# Substitutions in a minibinder against a DUF7700 protein

The target is a bacterial DUF7700 domain-containing protein.

Target sequence: MTQYTEYFGGTEYRFTLTHAGKLYPGDPFPHVEEHTTYYPAGVIAFGVEGRVLPEGELGGPTLHIFDTATGQEYLRFDAFPGFEHYHYLMPGVSNHVVGFDGAANGDFVTWLLDRVKHALPQLLGQTGGAGLVPQLDAKLVKDALAPIEAALRHSELSLANLRTARNI

Starting binder, the first baseline: GEVDLDKMSDDIALQNVRYLVEKYFDEMDRYEVMVLKEYLRQGQYKDALQFLLDIFGIPNEEVENQ

Computed backbone of the complex, before any changes:
């Protein structure tokens, strides 16, 4: 069991990060268009967003997977140092959040790109995007991964640089 | 009958949020704290309270409205 300390309203609290995942009703907070670069891949589009969370204490790169036709988000990988996690989304219905175990799995960006490269149908099949699986174009997906990796690893998306660029 | 959170004042909602965090903080994970902080940043105090009631399995009728 891993415990973390957070401050909330000036009071210190301890809490536990779970790795088993939890299912929440509804959607996560939406991506910010102005901070997102899109990489089309047929029936899906990837988005790479530089995120700074409330109070500016957490953040970093996020990979989104959207339905090209509807703009609905089905998968989200939040590569925030010390707070890596990912989502399986049923838009308007549920948000299944899974904590990342870096000790077991290594580097999060390496891990998530490996999952997208080799297991996207299985990942997408657990989401509101399951109907897109037969329409996935493996070549378009594969061709998007190198520029996506470069974006996810670019120092401009580190929390420190995001804060500097946004004056926060 | 249930307590209607839509009729609760923001001050009372925030009081309940603080009470629940103090009582149950060791059962919260980091994602839940992040979601709570975002609701509070947006001034959505009743949404913050409802989120906590949901994750702790607390019926709305157990919430103090005074």
């Amino acid at each position: 069991m891993t415990q973390y300390t957070e401050y909330f309203g000036g009071t210190e609290y301890r809490f536990t990060l779970t790795h088993a995942g939890k299912l929440y009703p509804g959607d996560p907070f939406p991506h910010v268009e102005e901070h997102t670069t899109y990489y089309p891949a047929g029936v899906i589009a990837f988005g790479v967003e530089g995120r700074v969370l409330p109070e500016g204490e957490l953040g970093g790169p996020t990979l989104h997977i959207f339905d090209t036709a509807t703009g609905q988000e089905y998968l989200r990988f939040d590569a925030f140092p010390g707070f890596e996690h990912y989502h399986y989304l049923m838009p308007g219905v549920s948000n299944h959040v899974v904590g990342f175990d870096g000790a077991a799995n290594g580097d999060f960006v390496t891990w998530l790109l490996d999952r997208v490269k080799h297991a996207l149908p299985q990942l997408l099949g657990q989401t509101g995007g399951a109907g897109l699986v037969p329409q996935l174009d493996a070549k378009l997906v594969k061709d998007a991964l190198a520029p996506i990796e470069a974006a996810l690893r670019h120092s401009e998306l580190s929390l420190a640089n995001l804060r500097t660029a946004r004056n926060i | 009958g249930e307590v209607d959170l839509d009729k609760m004042s923001d001050d009372i909602a925030l009081q309940n949020v603080r009470y629940l965090v103090e009582k149950y903080f060791d059962e919260m994970d980091r994602y839940e704290v992040m979601v709570l902080k975002e609701y509070l940043r947006q001034g959505q105090y009743k949404d913050a309270l409802q989120f906590l009631l949901d994750i702790f399995g607390i019926p709305n009728e157990e919430v103090e409205n005074q």

Every structure and binding outcome here is computed rather than measured.

## 1. What does M34Q do?

M34, in the binder's second helix, rests against target L53 and F83. The mutant ranks higher and becomes the baseline. Glutamine keeps those neighbors and adds target L58, while binder F25 loses touch with target R14. A polar tip on a similarly long side chain may suit this spot.

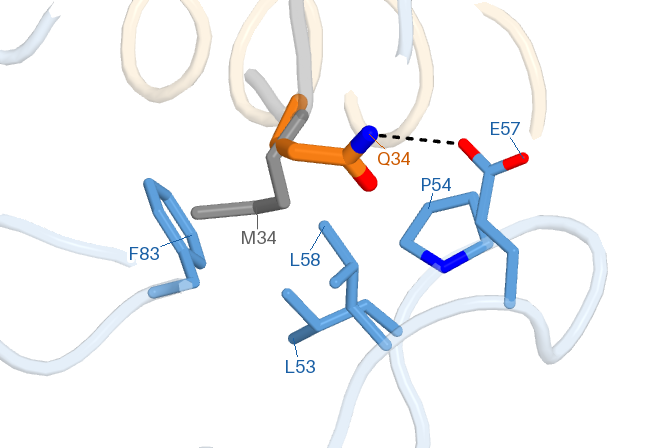
M34Q beside target L53, L58 and F83, with the old side chain gray, the new one orange and target residues blue. In every panel, a dashed line is a polar contact in that particular model; only those that persist from model to model count as bonds in the text.

## 2. How does Y31L fare?

Binder Y31, in helix 2, lies against target Y24, F83, H87 and V97 and hydrogen-bonds to N95. Leucine is predicted to diminish binding sharply. The complex cannot be modelled reliably, probably because leucine offers neither the broad ring nor the hydroxyl.

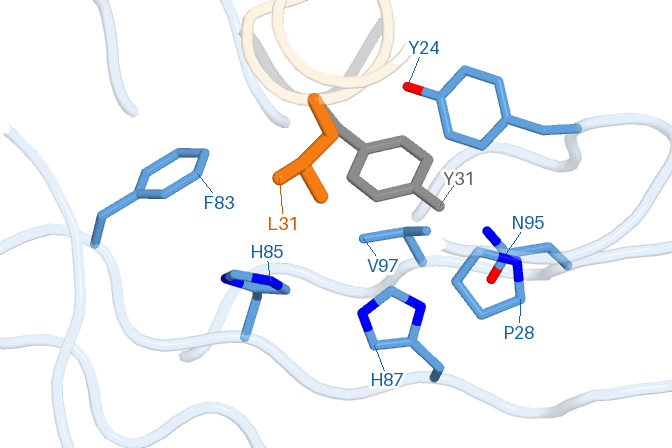
Y31L with target Y24, F83, H87, N95 and V97.

## 3. What comes of R30S + V33Q + V35F + E38M?

In helix 2, R30 touches target L58 and F83 and hydrogen-bonds to the G82 backbone. V33 has no consistent partner, V35 grazes target F29, and E38 meets F29 and P54. This mutant ranks far lower, with no dependable binding arrangement. Losing arginine's reach could matter, but the substitutions cannot be judged separately.

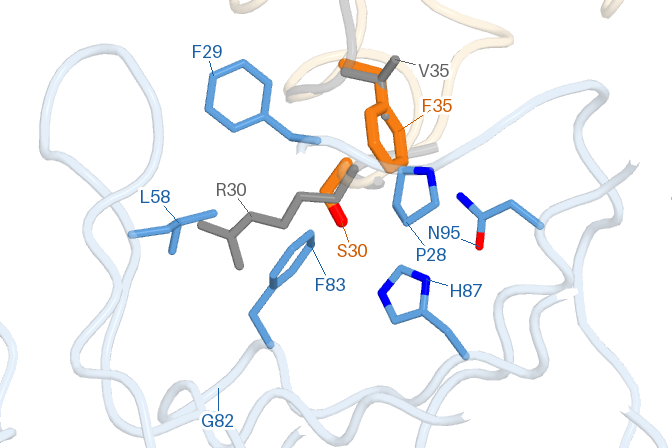
R30S + V35F near target F29, L58, G82 and F83.

## 4. What happens with F25H?

F25, in the loop between the binder's first two helices, leans on target Y13. Histidine is predicted to boost binding and enters the baseline. It makes no lasting target contact in this model, but binder D29 gains a salt bridge to target K22. The benefit may be indirect, through the loop settling differently.

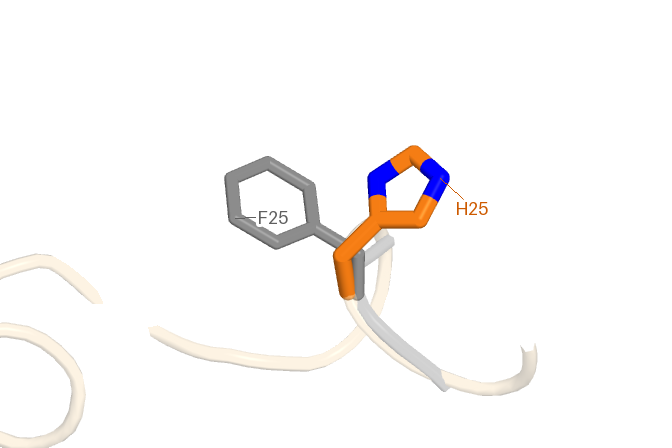
F25H, with the old binder overlaid on the new pose and no target residue close enough to draw.

## 5. Does R18Y make a difference?

R18, in helix 1, has no regular contact with the target. The mutant ranks about level, so the baseline stays. Tyrosine reaches target F8 and G9, and binder V17 also meets F8, yet the added packing brings no clear gain.

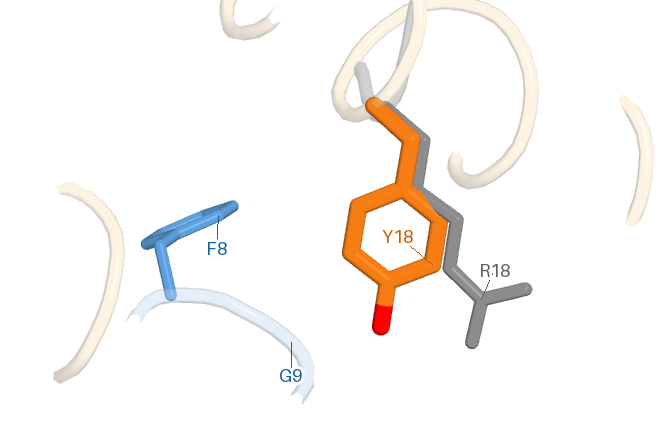
R18Y beside target F8 and G9, with the old binder overlaid on the new pose.

## 6. What is the effect of D26P?

Binder loop residue D26 has no consistent target partner. Proline leaves predicted binding essentially unchanged and is not kept. Its backbone hydrogen-bonds to target T16 and binder E22 bonds to target Y13, while binder V35 leaves target F29. These shifts may offset one another.

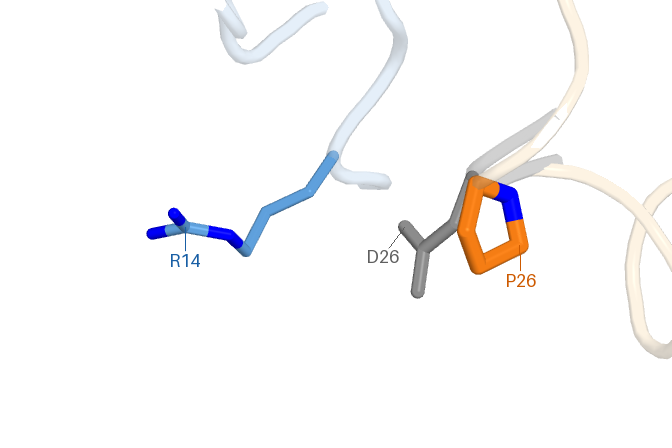
D26P near target R14, with the old binder overlaid on the new pose.

## 7. What does Y31P do?

Binder Y31 still sits among target Y24, F83, H87 and V97, bonded to N95. With proline the design ranks much lower, and its placement on the target is uncertain. As with leucine, the missing aromatic ring and hydroxyl are the likely cause, and proline may also disturb the helix.

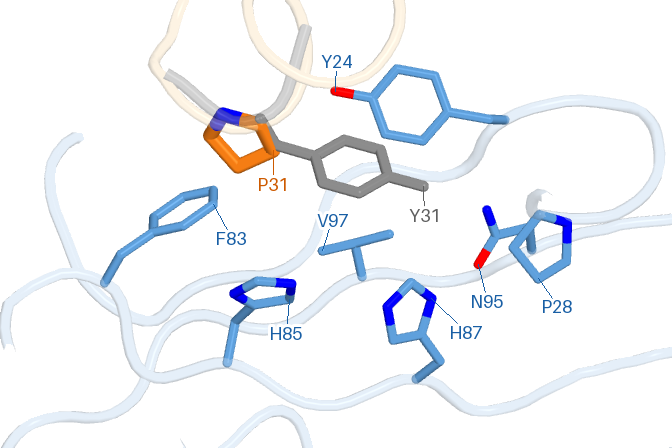
Y31P overlaid on the earlier pose, among target Y24, F83, H87, N95 and V97.

## 8. How does R18Y + D29Y + E32D + Q42R compare?

Binder R18 lacks a steady partner, while loop residue D29 pairs with target K22. In helix 2, E32 also pairs with K22 and both touches and hydrogen-bonds to target Y24, and Q42 contacts target F29. The combination is predicted to boost binding and becomes the baseline.

Y29 spreads over target M1, T16, T18 and K22, and Y18 covers target F8 and G9. D32 and R42 preserve their predecessors' contacts. Binder V17 gains target F8, and V21 gains F15. Wider coverage with a salt bridge to K22 retained may explain the result. R18Y alone was neutral, and no single substitution can claim the credit.

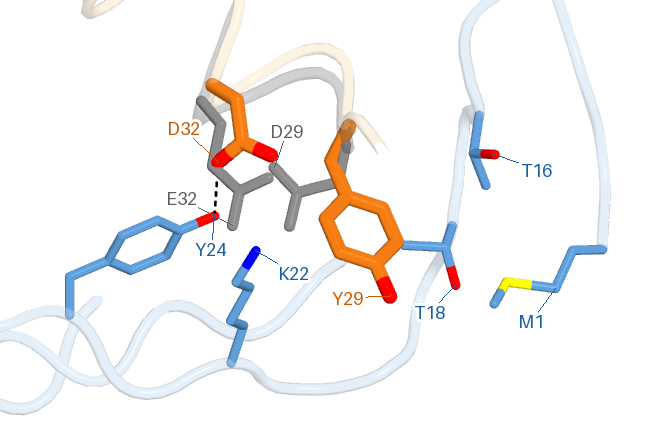
D29Y + E32D with target M1, T16, T18, K22 and Y24, the old binder overlaid on the new pose.

## 9. What follows from R30E?

Binder R30 now lies along target Y4, L17, L58 and F83, bonding backbone to backbone with T16 and also to the G82 backbone. The mutant ranks lower. Glutamate keeps Y4, L17 and F83 but loses L58 and the hydrogen bonds, and binder Y29 leaves target T16. The shorter, acidic side chain probably cannot replace arginine as a hydrogen-bond donor.

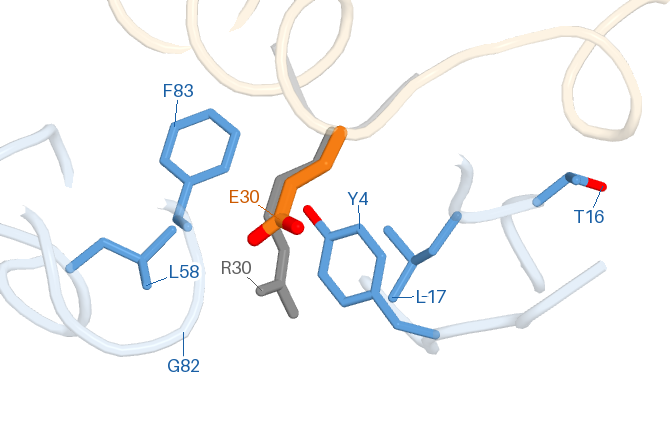
R30E among target Y4, T16, L17, L58, G82 and F83.

## 10. How does E38V fare?

E38, in helix 2, rests on target F29 and P54. Valine is predicted to diminish binding greatly, although it touches the same residues. Elsewhere, binder Y31 and V33 gain contacts while V17, V21 and H25 lose some. The local contacts do not explain the drop, though valine's poor fit in helices may contribute.

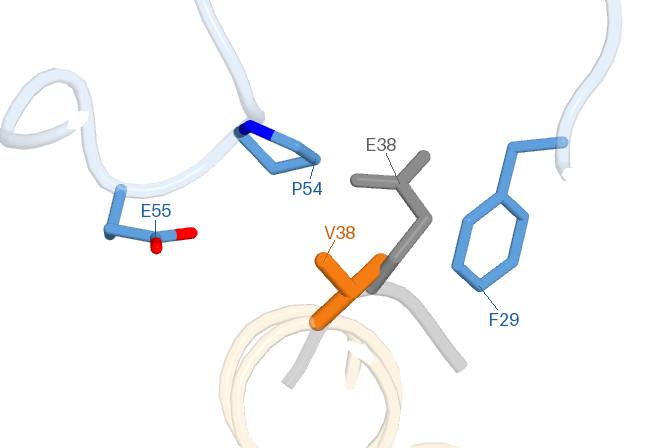
E38V beside target F29, P54 and E55.

## 11. What happens with K37S?

K37, in helix 2, forms salt bridges with target E6 and E55, hydrogen-bonds to the Y7 backbone, and lies against F8, P54 and E55. The mutant ranks far below the baseline. Serine retains only P54, and binder Q34 loses a hydrogen bond to target E6. This acidic patch seems to need a long, positive side chain.

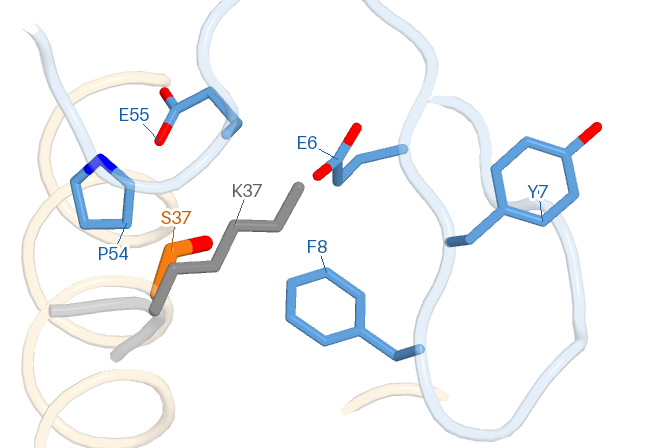
K37S with target E6, Y7, F8, P54 and E55.

## 12. What does Y39W + R42Y + F51I + I55V do?

Y39 and R42 in helix 2 touch target F29, while F51 and I55 in helix 3 touch target Y24. Together the substitutions are predicted to diminish binding substantially. W39 and Y42 stay on F29, and V55 meets target K22 and Y24, but I51 loses steady contact. Thinner packing on Y24 is one possible cause, which this combination cannot isolate.

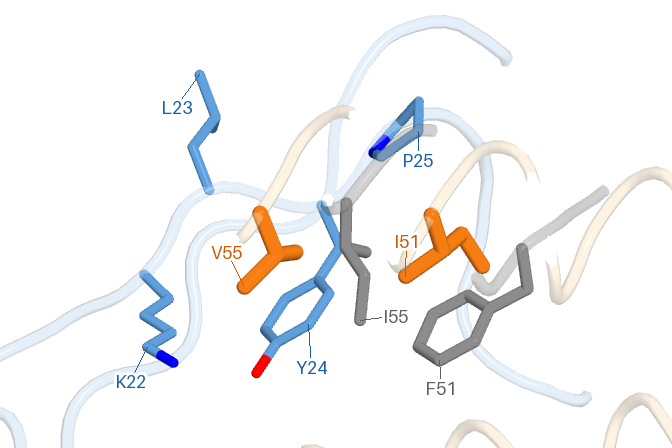
I55V + F51I near target K22, L23, Y24 and P25.

## 13. What is the effect of F51L?

Binder F51 sets its ring against target Y24. The leucine mutant ranks lower, though it still touches Y24. An aromatic ring may fit that tyrosine better than a branched aliphatic chain, which would also be consistent with isoleucine losing the contact.

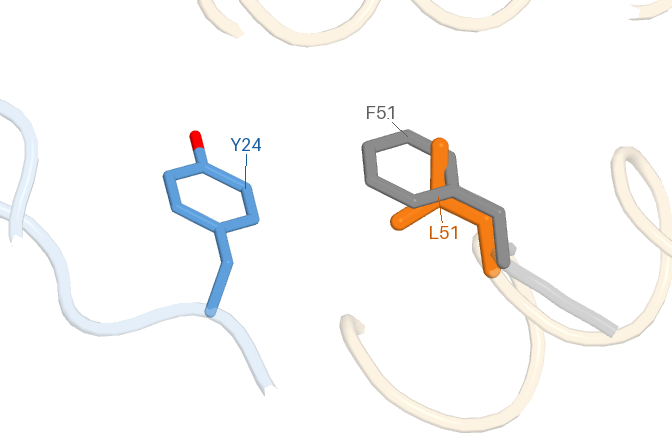
F51L next to target Y24.

## 14. How does Y18L + M28L + Q34M + L36I compare?

Binder Y18 covers target F8 and G9, and loop residue M28 touches target F15 and bonds backbone to backbone with T16. In helix 2, Q34 bonds to target E6 and meets L53, L58 and F83, while L36 touches F8. A much lower rank results.

L18 and I36 keep their contacts, but M34 retains only L53. L28 stays on F15, yet binder positions 28 to 30 all lose their hold on target T16. That loosened loop may contribute, as may reversing the earlier favorable M34Q.

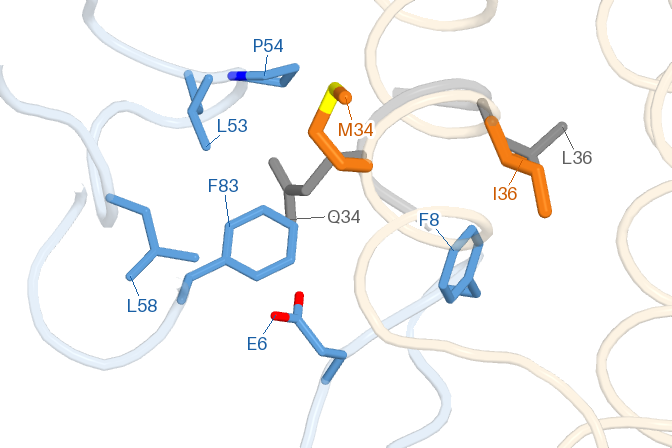
Q34M + L36I with target E6, F8, L53, L58 and F83.

## 15. Does E22Q make a difference?

E22, in helix 1, only brushes target Y13. The mutant ranks about the same and is not adopted. Glutamine settles against Y13 and binder Y29 gains target H19, but the charge at this position appears to matter little.

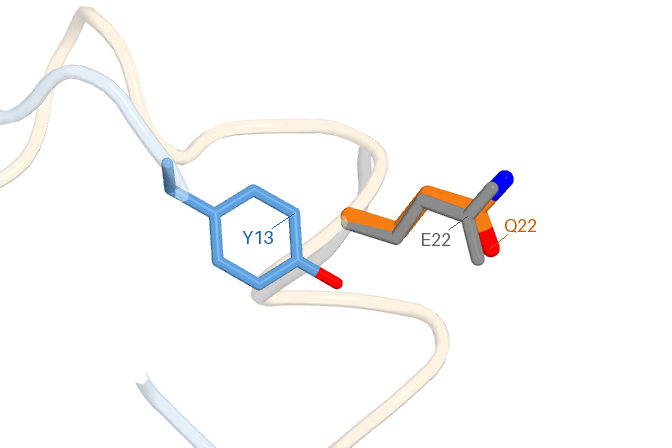
E22Q beside target Y13.

## 16. What comes of K37I?

Binder K37 pairs with target E6 and E55, bonds to the Y7 backbone, and touches F8 and P54. Isoleucine is predicted to diminish binding steeply. It contacts E6, F8 and E55 but makes none of lysine's polar bonds. Taken with serine, this suggests that hydrophobic bulk cannot replace the charged tip.

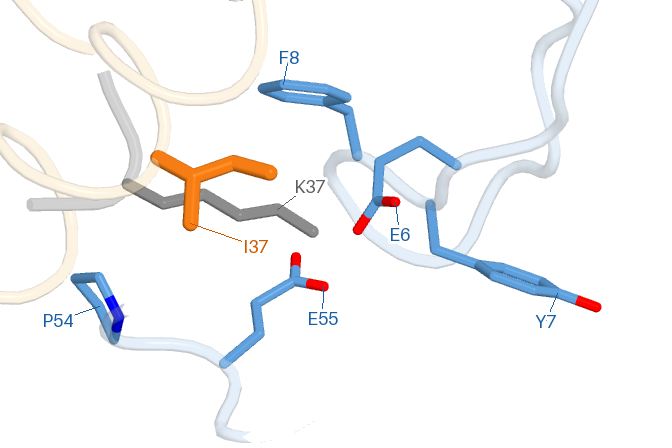
K37I among target E6, Y7, F8, P54 and E55.

## 17. What happens with V21L + D26T + R30M + I55E?

V21 in helix 1 touches target F8, Y13 and F15, and the backbone of binder D26 bonds to target T16. Binder R30 spans target Y4, L17, L58 and F83, bonding to T16 and G82, while I55 rests on target Y24. The mutant ranks far lower.

L21 keeps its neighbors, T26 only skims target R14 and T16, and E55 trades Y24 for a salt bridge with target K22. M30 preserves everything except the G82 bond, which R30E also lost. Binder Q34 and K37 lose hydrogen bonds too, so the cause may be shared.

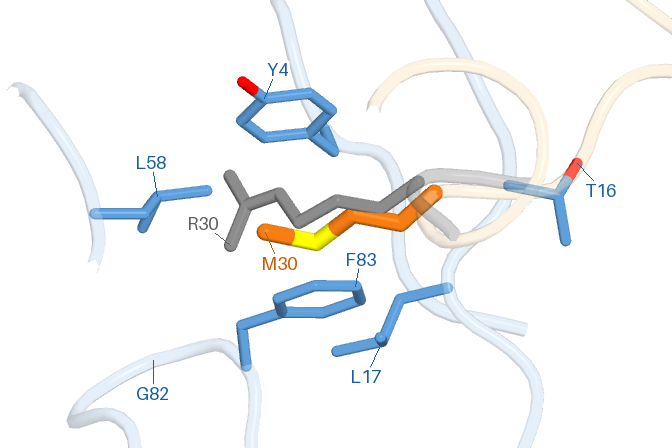
R30M with target Y4, T16, L17, L58, G82 and F83.

## Which design comes out on top?

Mutant 8 is the best overall, carrying R18Y + F25H + D29Y + E32D + M34Q + Q42R. It ranks far higher than the start, and its interface is predicted with confidence.

Final sequence: GEVDLDKMSDDIALQNVYYLVEKYHDEMYRYDVQVLKEYLRRGQYKDALQFLLDIFGIPNEEVENQ

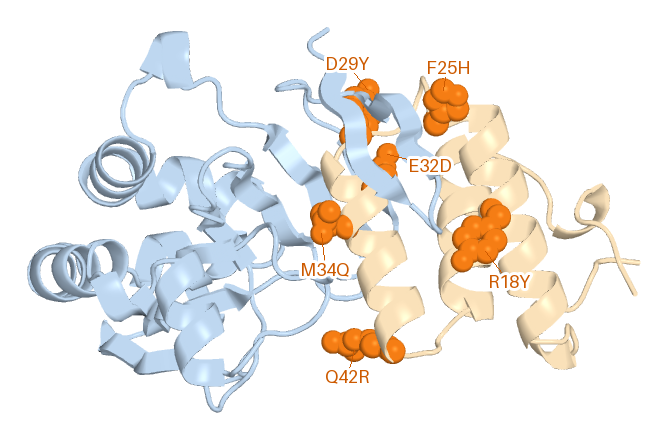
The final complex, with the target pale blue, the binder pale orange and side chains that differ from the start as orange spheres.

## What does this target want from a binder?

The predictions favor an interface built on helix 2. Binder position 31 wants tyrosine against target Y24, F83, H87 and V97, bonded to N95. Position 37 wants lysine's reach and charge between target E6 and E55. Arginine at 30 is preferred for spanning a hydrophobic patch while bonding to target G82. Glutamine is favored over methionine at 34, and glutamate over valine at 38.

Around that helix, the models favor histidine at 25 and phenylalanine at 51, the latter against target Y24. The best design also holds its loop against target T16, with tyrosine at 29, and pairs an acid at 32 with target K22, though these features were not tested alone.

The predictions argue against removing the ring at 31 or 51, neutralizing 37, or reversing the charge at 30. Extra contacts alone, as at binder positions 18 and 22, need not improve predicted binding.